# Side-chain swaps in an antibody against L-rhamnose mutarotase

The target is bacterial L-rhamnose mutarotase: MPRHCLALDLKDDATAIAEYKRYHVKIWPEVKQSLFDAGIEDMEIYLLGTRMFMIMDVSDSFSLEAKAAADAVNQKVQEWETIMHRFQKQLPQSKADQWWVPMERVFTLAEQ

The starting antibody Fv, numbered sequentially along each chain: VH: QVQLQESGPGLVKPSQTLSLTCSFSGFSVSDIYYVPGWIRQPSGKGLEWLAYIFYNDEKFYNPSLKSRLTISKDTSKNQVSLKITSVTAADTAVYFCARGEVLAIDYWGQGTLVTVSS VL: DIQMTQSTSSLSASVGDRVTITCRASQRIDGWLAWYQQKPGKAVKLLIYYASKLQSGVPSRFSGSGSGTDYTLTISSLQQEDFATYFCQQSLEYPLTFGQGTKLEIK

A model of the two together, with the target as the first chain:
């Protein structure tokens, strides 16, 4: 099962961090459905200070491009992302309008 | 159907503590997304946000009044309370309980007038 | 703190008129703005959230627009029941702050 790892920061603001965590206690049903519809089979987000790490296991047919296209026409996902951007801070490495940034895998034990 | 009802003393003497209670129906004060809180409006003046209390008992206060404010919730009664210590005439206002979320305050109570006077 | 300014305190118009009410933030709030209607003795009513989104149950004659620091509420055809005071509120950061209000008086 393909695995994707991505990074993003939260704003260095206690209120933003608290509200971000609150929104992830139980995400909106429409957002949850959009993740499964895109072929995401599992996802976890971790936080250290203000740095976040997302790991997700996806189907073989999964594509970040296809997910982005589906999200662009999904009104509830767009509203959710607008709210998330209030709490998030783009990384120095992010491109314009990029939020979650894919990480380079630099080691895998299975290839040793 | 969400309903909010304020209950307050009407009249409070200067230097005393003002205590308000809001009863909610159709909405749990322990809701993860929607946050109960308080706003006030002095006579002929603008609205002033006072406090929110989150599902996990985390509290946010207006910094201008933070030292005098205490917000609390009673989950068994589905109520939220506000206390303001050391009141003066400047605390005379209509007090609204409210329910909000990060986008907006989507439900307000009818308001209760509290007058601070000797 | 973000200050919200409604430069017009009072505005008169006739039933059927198109009315605009303006609001300015002291710094960019990038759409994190709500509009409320207040009538004497009544609960305050949310009209518009996130600058332009219409709250459920609010008549479509109400609309919001703006970006950055400058925002407007528009009533496309004023009705008798629209006589009220209108407040903007920034929802970007705490403390939440409101404009001073614009009282709409119907001639």
């Amino acid at each position: 099962m393909p695995r994707h790892c991505l990074a993003l920061d939260l704003k260095d603001d206690a209120t933003a961090i608290a509200e971000y965590k609150r929104y992830h206690v139980k995400i909106w049903p429409e957002v949850k459905q959009s993740l499964f519809d895109a072929g995401i089979e599992d996802m976890e987000i971790y936080l250290l200070g203000t740095r976040m790490f997302m790991i997700m296991d996806v189907s073989d047919s999964f594509s970040l491009e296809a997910k982005a296209a589906a999200d662009a026409v999904n009104q509830k996902v767009q509203e959710w992302e607008t709210i998330m951007h209030r709490f998030q801070k783009q990384l120095p490495q992010s491109k314009a309008d990029q939020w979650w940034v894919p990480m380079e895998r630099v080691f895998t034990l299975a290839e040793q | 159907q969400v309903q909010l009802q304020e209950s307050g003393p009407g009249l409070v003497k200067p230097s005393q503590t003002l205590s308000l209670t809001c009863s909610f129906s159709g909405f749990s004060v322990s809701d993860i997304y929607y946050v109960p809180g308080w706003i006030r409006q002095p006579s002929g003046k603008g609205l002033e946000w006072l406090a929110y209390i989150f599902y996990n008992d985390e509290k946010f206060y207006n910094p201008s009044l933070k030292s005098r404010l205490t917000i609390s919730k009673d989950t068994s009664k589905n109520q939220v309370s506000l206390k303001i210590t050391s009141v003066t005439a400047a605390d005379t206002a209509v007090y609204f309980c409210a329910r909000g979320e990060v986008l907006a305050i989507d439900y307000w109570g009818q308001g209760t007038l509290v007058t601070v006077s000797s | 703190d973000i200050q919200m300014t409604q430069s017009t305190s009072s505005l008169s118009a006739s039933v059927g008129d198109r009315v605009t009410i303006t609001c300015r933030a002291s710094q960019r709030i990038d759409g994190w703005l709500a509009w409320y209607q207040q009538k004497p003795g009544k609960a305050v009513k949310l009209l518009i959230y996130y600058a332009s989104k219409l709250q459920s149950g609010v008549p479509s004659r109400f609309s919001g627009s703006g970006s950055g620091t400058d925002y407007t509420l528009t009533i496309s055809s004023l009705q008798q029941e629209d006589f009220a005071t209108y407040f903007c509120q920034q929802s970007l950061e705490y403390p939440l702050t409101f404009g001073q209000g614009t009282k709409l008086e119907i001639k």

All structures and binding effects here are predicted by computation, not measured in a laboratory.

## Trial 1

Q: Does light Tyr50Asn make a better, worse or equivalent binder?

A: A worse one, by prediction. In the starting design, our first reference, this CDR-L2 tyrosine rests against target Thr82. Asparagine may be too short to replace the ring, but the variant has no reliable pose to confirm that.

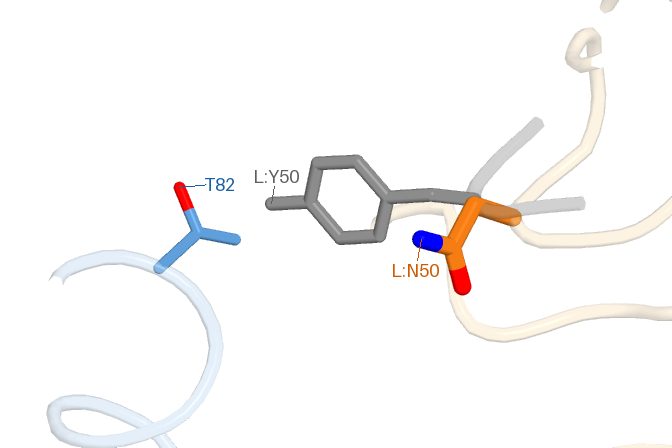
Light Tyr50Asn near target Thr82, with the old side chain gray, the new one orange and the target blue. Each close-up shows one of several predicted models, with close polar atoms joined by dashes; the text goes by what most predictions agree on, which may be fewer bonds.

## Trial 2

Q: Is light Tyr94Arg likely to hurt the interaction?

A: Yes, the predicted loss is large. This CDR-L3 tyrosine touches and hydrogen-bonds to target Glu19. Arginine might seem a natural partner for glutamate, yet the variant cannot be placed with confidence. Its length or charge may fit poorly here.

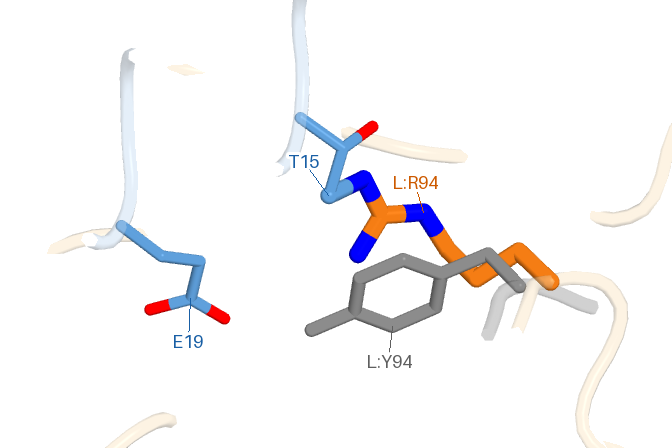
Light Tyr94Arg beside target Thr15 and Glu19.

## Trial 3

Q: Would a variant with heavy Tyr33Trp and Phe54Lys bind less well than the reference?

A: Yes, far less well in the prediction. Heavy Tyr33 in CDR-H1 touches target Tyr23, Lys26 and Trp28 and hydrogen-bonds to the target backbone at Lys26 and Ile27. Heavy Phe54 in CDR-H2 lies against target Glu19 and Arg22. No dependable pose emerges, and neither swap can be blamed alone.

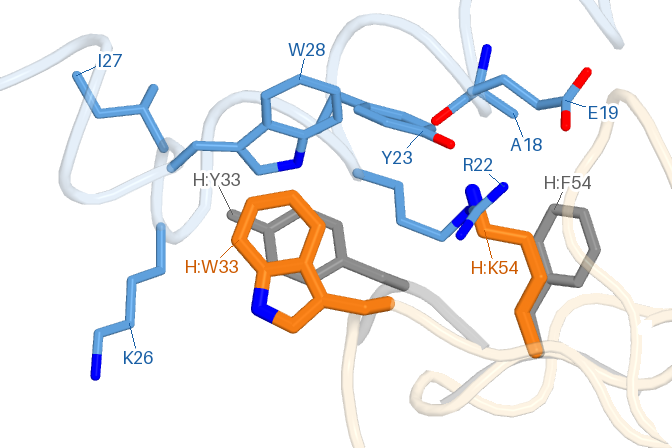
Heavy Tyr33Trp and Phe54Lys laid onto the reference pose, near target Glu19, Arg22, Lys26 and Trp28.

## Trial 4

Q: Does heavy Ile32Val make the binder less sticky?

A: No, it is predicted to be stickier, and becomes the reference. This CDR-H1 residue keeps its backbone hydrogen bond to target Arg22 and its contact with Val25, but stops pressing against Arg22.

Heavy Val35, Phe54 and Tyr55 gain contacts with target Arg22, Ala18 and Val25, respectively. Trimming one carbon may let these neighbours settle closer.

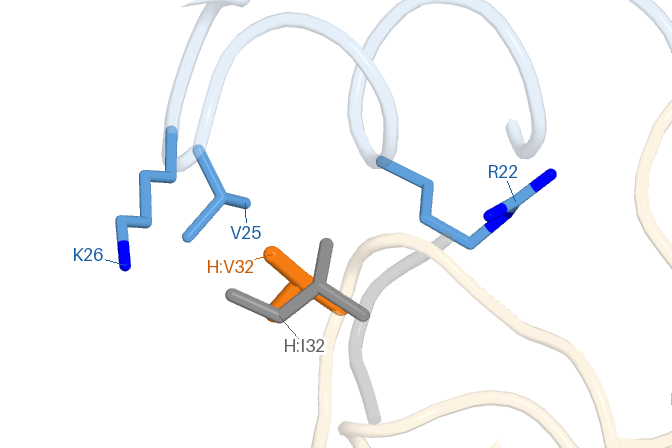
Heavy Ile32Val with target Arg22, Val25 and Lys26.

## Trial 5

Q: Does heavy Val102Tyr with light Ser91Gly outperform the reference?

A: No, its computed binding is far weaker. Heavy Val102 in CDR-H3 nestles among target Tyr23, Ile83, Arg86 and Phe87, while the backbone of light Ser91 hydrogen-bonds to that arginine. Tyrosine could crowd the site, or glycine could loosen CDR-L3. With paired swaps and no trustworthy pose, the cause stays open.

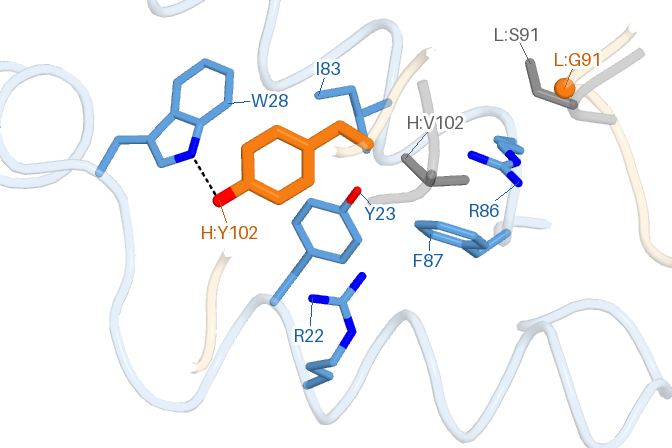
Heavy Val102Tyr and light Ser91Gly around target Tyr23, Ile83, Arg86 and Phe87.

## Trial 6

Q: Good or bad for binding: light Leu92Asp?

A: Bad, as modelled. This CDR-L3 position keeps its backbone hydrogen bond to target Arg86, so the contacts do not explain the loss. Aspartate adds a charge but forms no salt bridge.

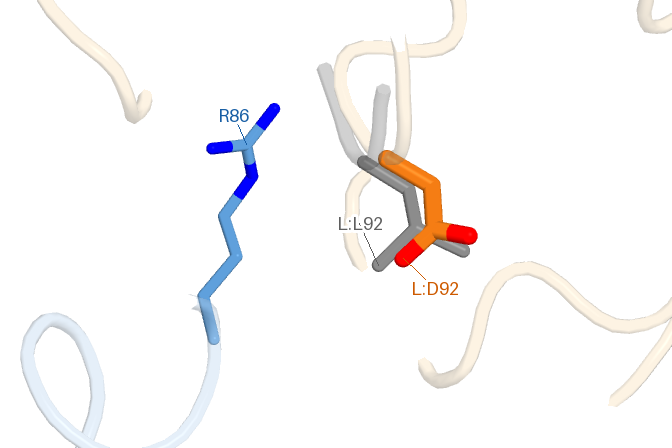
Light Leu92Asp beside target Arg86.

## Trial 7

Q: Is heavy Val102Asn better, worse or equivalent?

A: Better by prediction, so it joins the reference. Valine packs among target Tyr23, Ile83, Arg86 and Phe87, with a backbone hydrogen bond to Tyr23. Asparagine gives up that packing, bonding to Tyr23 through its side chain and to Arg86 through its backbone. A compact polar group seems to suit this partly polar site.

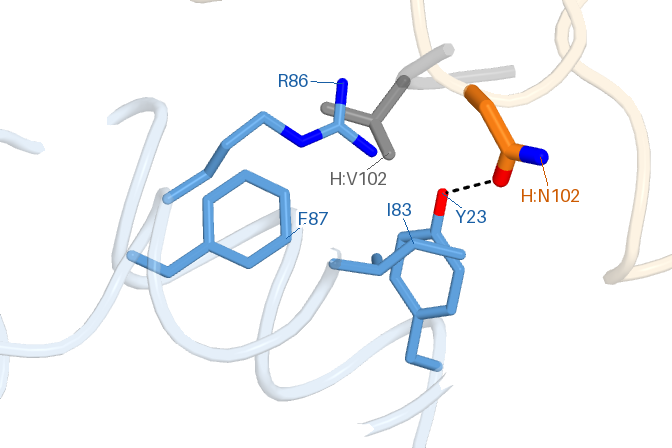
Heavy Val102Asn among target Tyr23, Ile83, Arg86 and Phe87.

## Trial 8

Q: Is light Trp32Glu likely to harm binding?

A: Yes, harm is predicted. This CDR-L1 tryptophan covers target Thr82, Ile83 and Arg86. Glutamate reaches only Arg86, forming a salt bridge, while light Ser91 loses its hydrogen bond to that residue. The charge pair apparently cannot replace a broad ring lying along the helix.

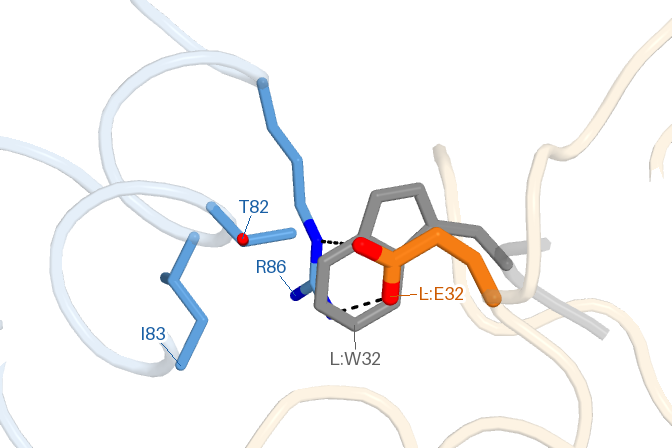
Light Trp32Glu facing target Thr82, Ile83 and Arg86.

## Trial 9

Q: Would heavy Asn102His bind less well than the reference?

A: Yes, it is expected to. Histidine retains the hydrogen bonds to target Tyr23 and Arg86 and adds packing against Tyr23, Trp28 and Ile83, though light Tyr94 loses packing against target Glu19. The extra contacts bring no net benefit, perhaps because the ring is too bulky.

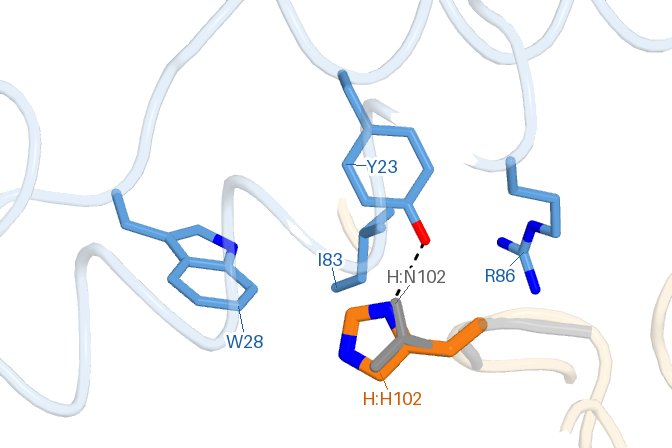
Heavy Asn102His with target Tyr23, Trp28, Ile83 and Arg86.

## Trial 10

Q: With heavy Tyr33Ala, does the binder become less sticky?

A: No, predicted binding is about equal, and the reference keeps tyrosine. Alanine preserves the backbone hydrogen bond to target Arg22 but loses the bond to Lys26 and the packing against Lys26 and Trp28. The ring's contacts with this target loop seem to add little.

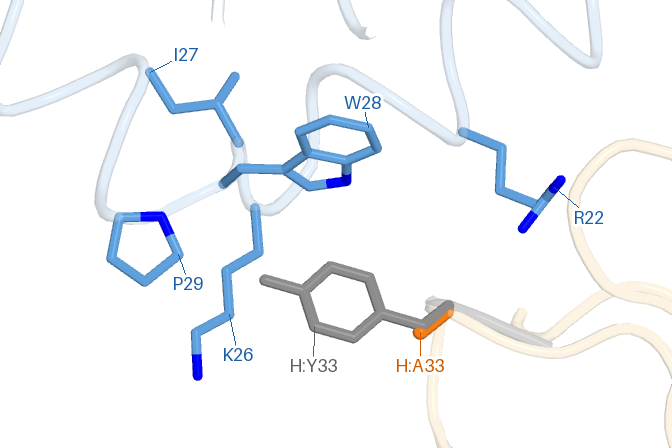
Heavy Tyr33Ala near target Arg22, Lys26 and Trp28.

## Trial 11

Q: Does heavy Asn102Ile outperform the reference?

A: No, it underperforms in the prediction. Isoleucine touches target Tyr23, Trp28 and Ile83 but gives up the hydrogen bonds to Tyr23 and Arg86. Together with valine and histidine, it suggests that this position favors a side chain both small and polar.

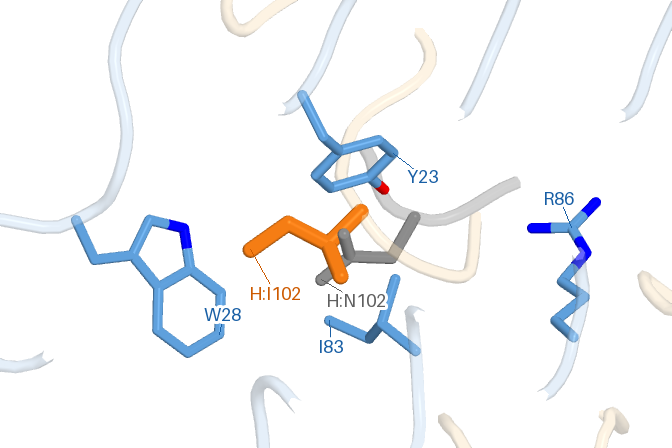
Heavy Asn102Ile among target Tyr23, Trp28, Ile83 and Arg86.

## Trial 12

Q: Good or bad for binding: light Tyr94Asn?

A: Neither, as computed, so tyrosine stays. It contacts target Thr15 and Glu19, whereas asparagine only grazes Thr15. Heavy Asn102 also loses its hydrogen bonds, while light Leu92 regains a backbone bond to target Arg86. This tolerance suggests that trial 2 reflects the arrival of arginine more than the loss of tyrosine.

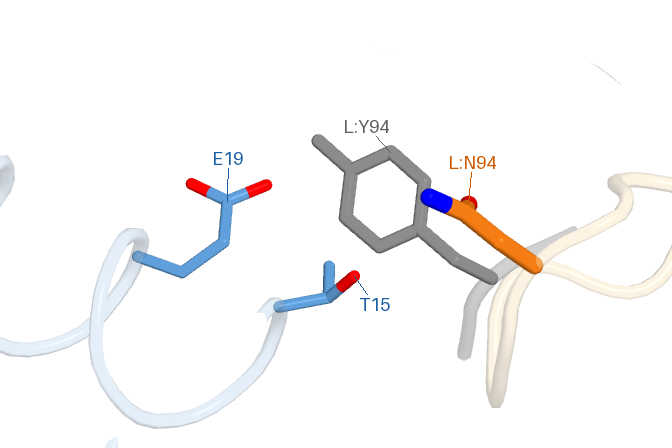
Light Tyr94Asn beside target Thr15 and Glu19.

## Trial 13

Q: Light Ser91Thr: better, worse or equivalent?

A: Equivalent by prediction, and serine stays. Both residues hydrogen-bond to target Arg86 through the backbone, which probably explains why an added methyl group matters little.

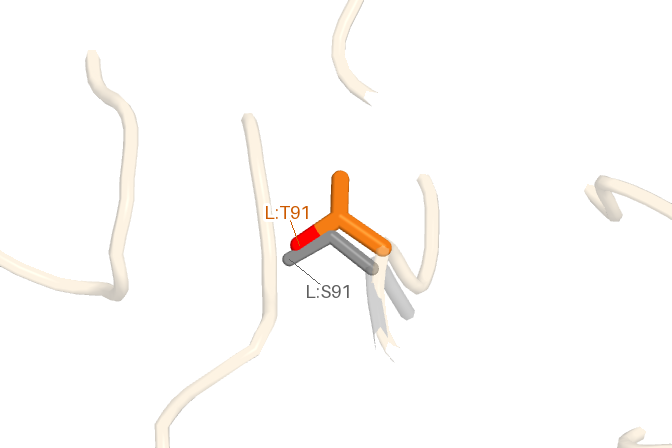
Light Ser91Thr, with no target residue near enough to draw.

## Trial 14

Q: Are heavy Phe54Leu and Gly100Glu together likely to hurt the interaction?

A: No, they are predicted to help, and both enter the reference. Leucine only brushes target Ala18, Glu19 and Arg22, where phenylalanine packs. In CDR-H3, glycine has no lasting contact, but glutamate forms a salt bridge with target Arg22, despite the like charge of nearby Glu19.

Heavy Leu103 gains contacts with target Arg86 and Phe87, while heavy Asn102 loses its hydrogen bonds. The salt bridge is a plausible source of the gain, but neither swap is tested alone.

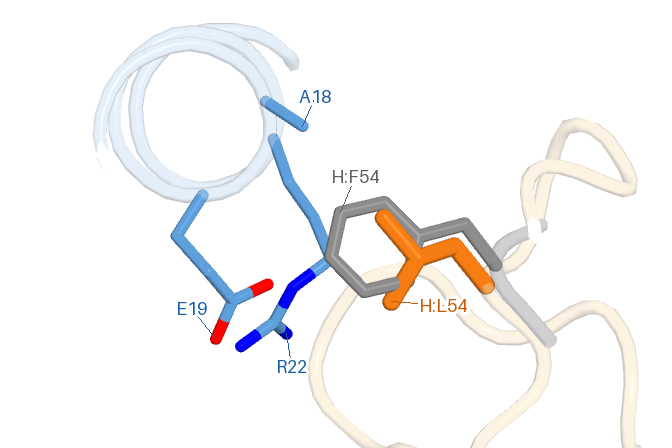
Heavy Phe54Leu with target Ala18, Glu19 and Arg22.

## Trial 15

Q: Would light Leu96Arg bind less well than the reference?

A: Yes, far less well, as modelled. This CDR-L3 leucine makes no stable target contact, but arginine puts a positive charge near target Arg86. The salt bridge from heavy Glu100 to target Arg22 also disappears, along with some CDR-H3 packing. Repulsion may unsettle the wider interface.

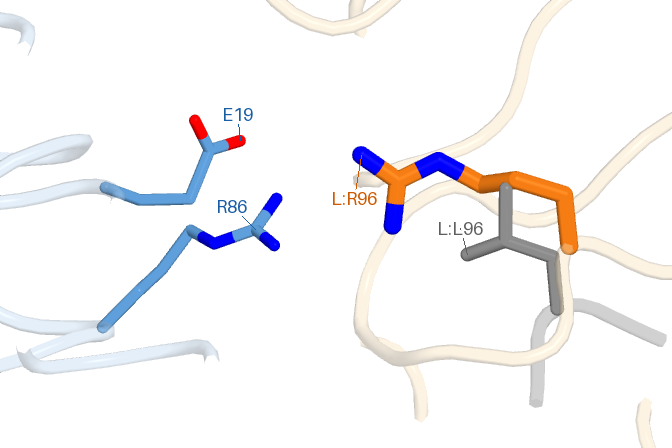
Light Leu96Arg near target Glu19 and Arg86.

## Trial 16

Q: Does light Trp32Thr make the binder less sticky?

A: Yes, predicted binding weakens. Threonine keeps none of tryptophan's steady contacts with target Thr82, Ile83 and Arg86, and heavy Glu100 loses its salt bridge. As with glutamate, a smaller side chain seems unable to cover this surface.

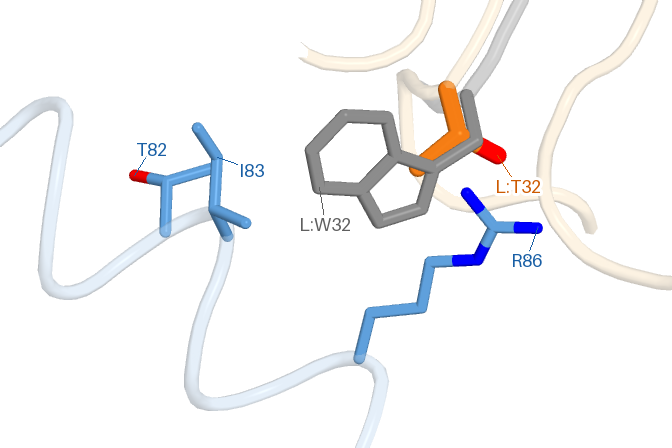
Light Trp32Thr facing target Thr82, Ile83 and Arg86.

## The resulting design

The best design comes from trial 14 and carries heavy Ile32Val, Phe54Leu, Gly100Glu and Val102Asn, with the light chain unchanged. It has a confidently modelled interface and is predicted to bind far better than the start.

Its sequence: VH: QVQLQESGPGLVKPSQTLSLTCSFSGFSVSDVYYVPGWIRQPSGKGLEWLAYILYNDEKFYNPSLKSRLTISKDTSKNQVSLKITSVTAADTAVYFCAREENLAIDYWGQGTLVTVSS VL: DIQMTQSTSSLSASVGDRVTITCRASQRIDGWLAWYQQKPGKAVKLLIYYASKLQSGVPSRFSGSGSGTDYTLTISSLQQEDFATYFCQQSLEYPLTFGQGTKLEIK

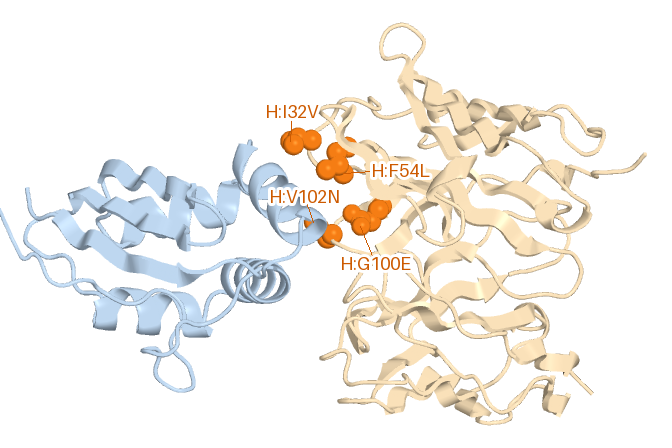
The final complex, with the target pale blue, the binder pale orange and the changed side chains as orange spheres.

## What this target wants

The predictions favor a binder that engages two helical patches, around target Arg22 and Arg86. At Arg22, they favor a compact valine at heavy 32, supported by heavy Val35 and Tyr55, and an acidic heavy Glu100 paired with heavy Leu54.

Around target Arg86, they favor aromatic rings at light 32 and 50, nonpolar packing from heavy Leu103, and backbone hydrogen bonds from light 91 and 92. Small, polar asparagine does best at heavy 102, although in the final design it rests against target Trp28 and Ile83 without its earlier hydrogen bonds.

Heavy 33 and light 94 tolerate smaller side chains. The predictions argue against arginine at light 94 or 96, aspartate at light 92, bulkier or greasier residues at heavy 102, and giving up the tryptophan at light 32, even for a salt bridge.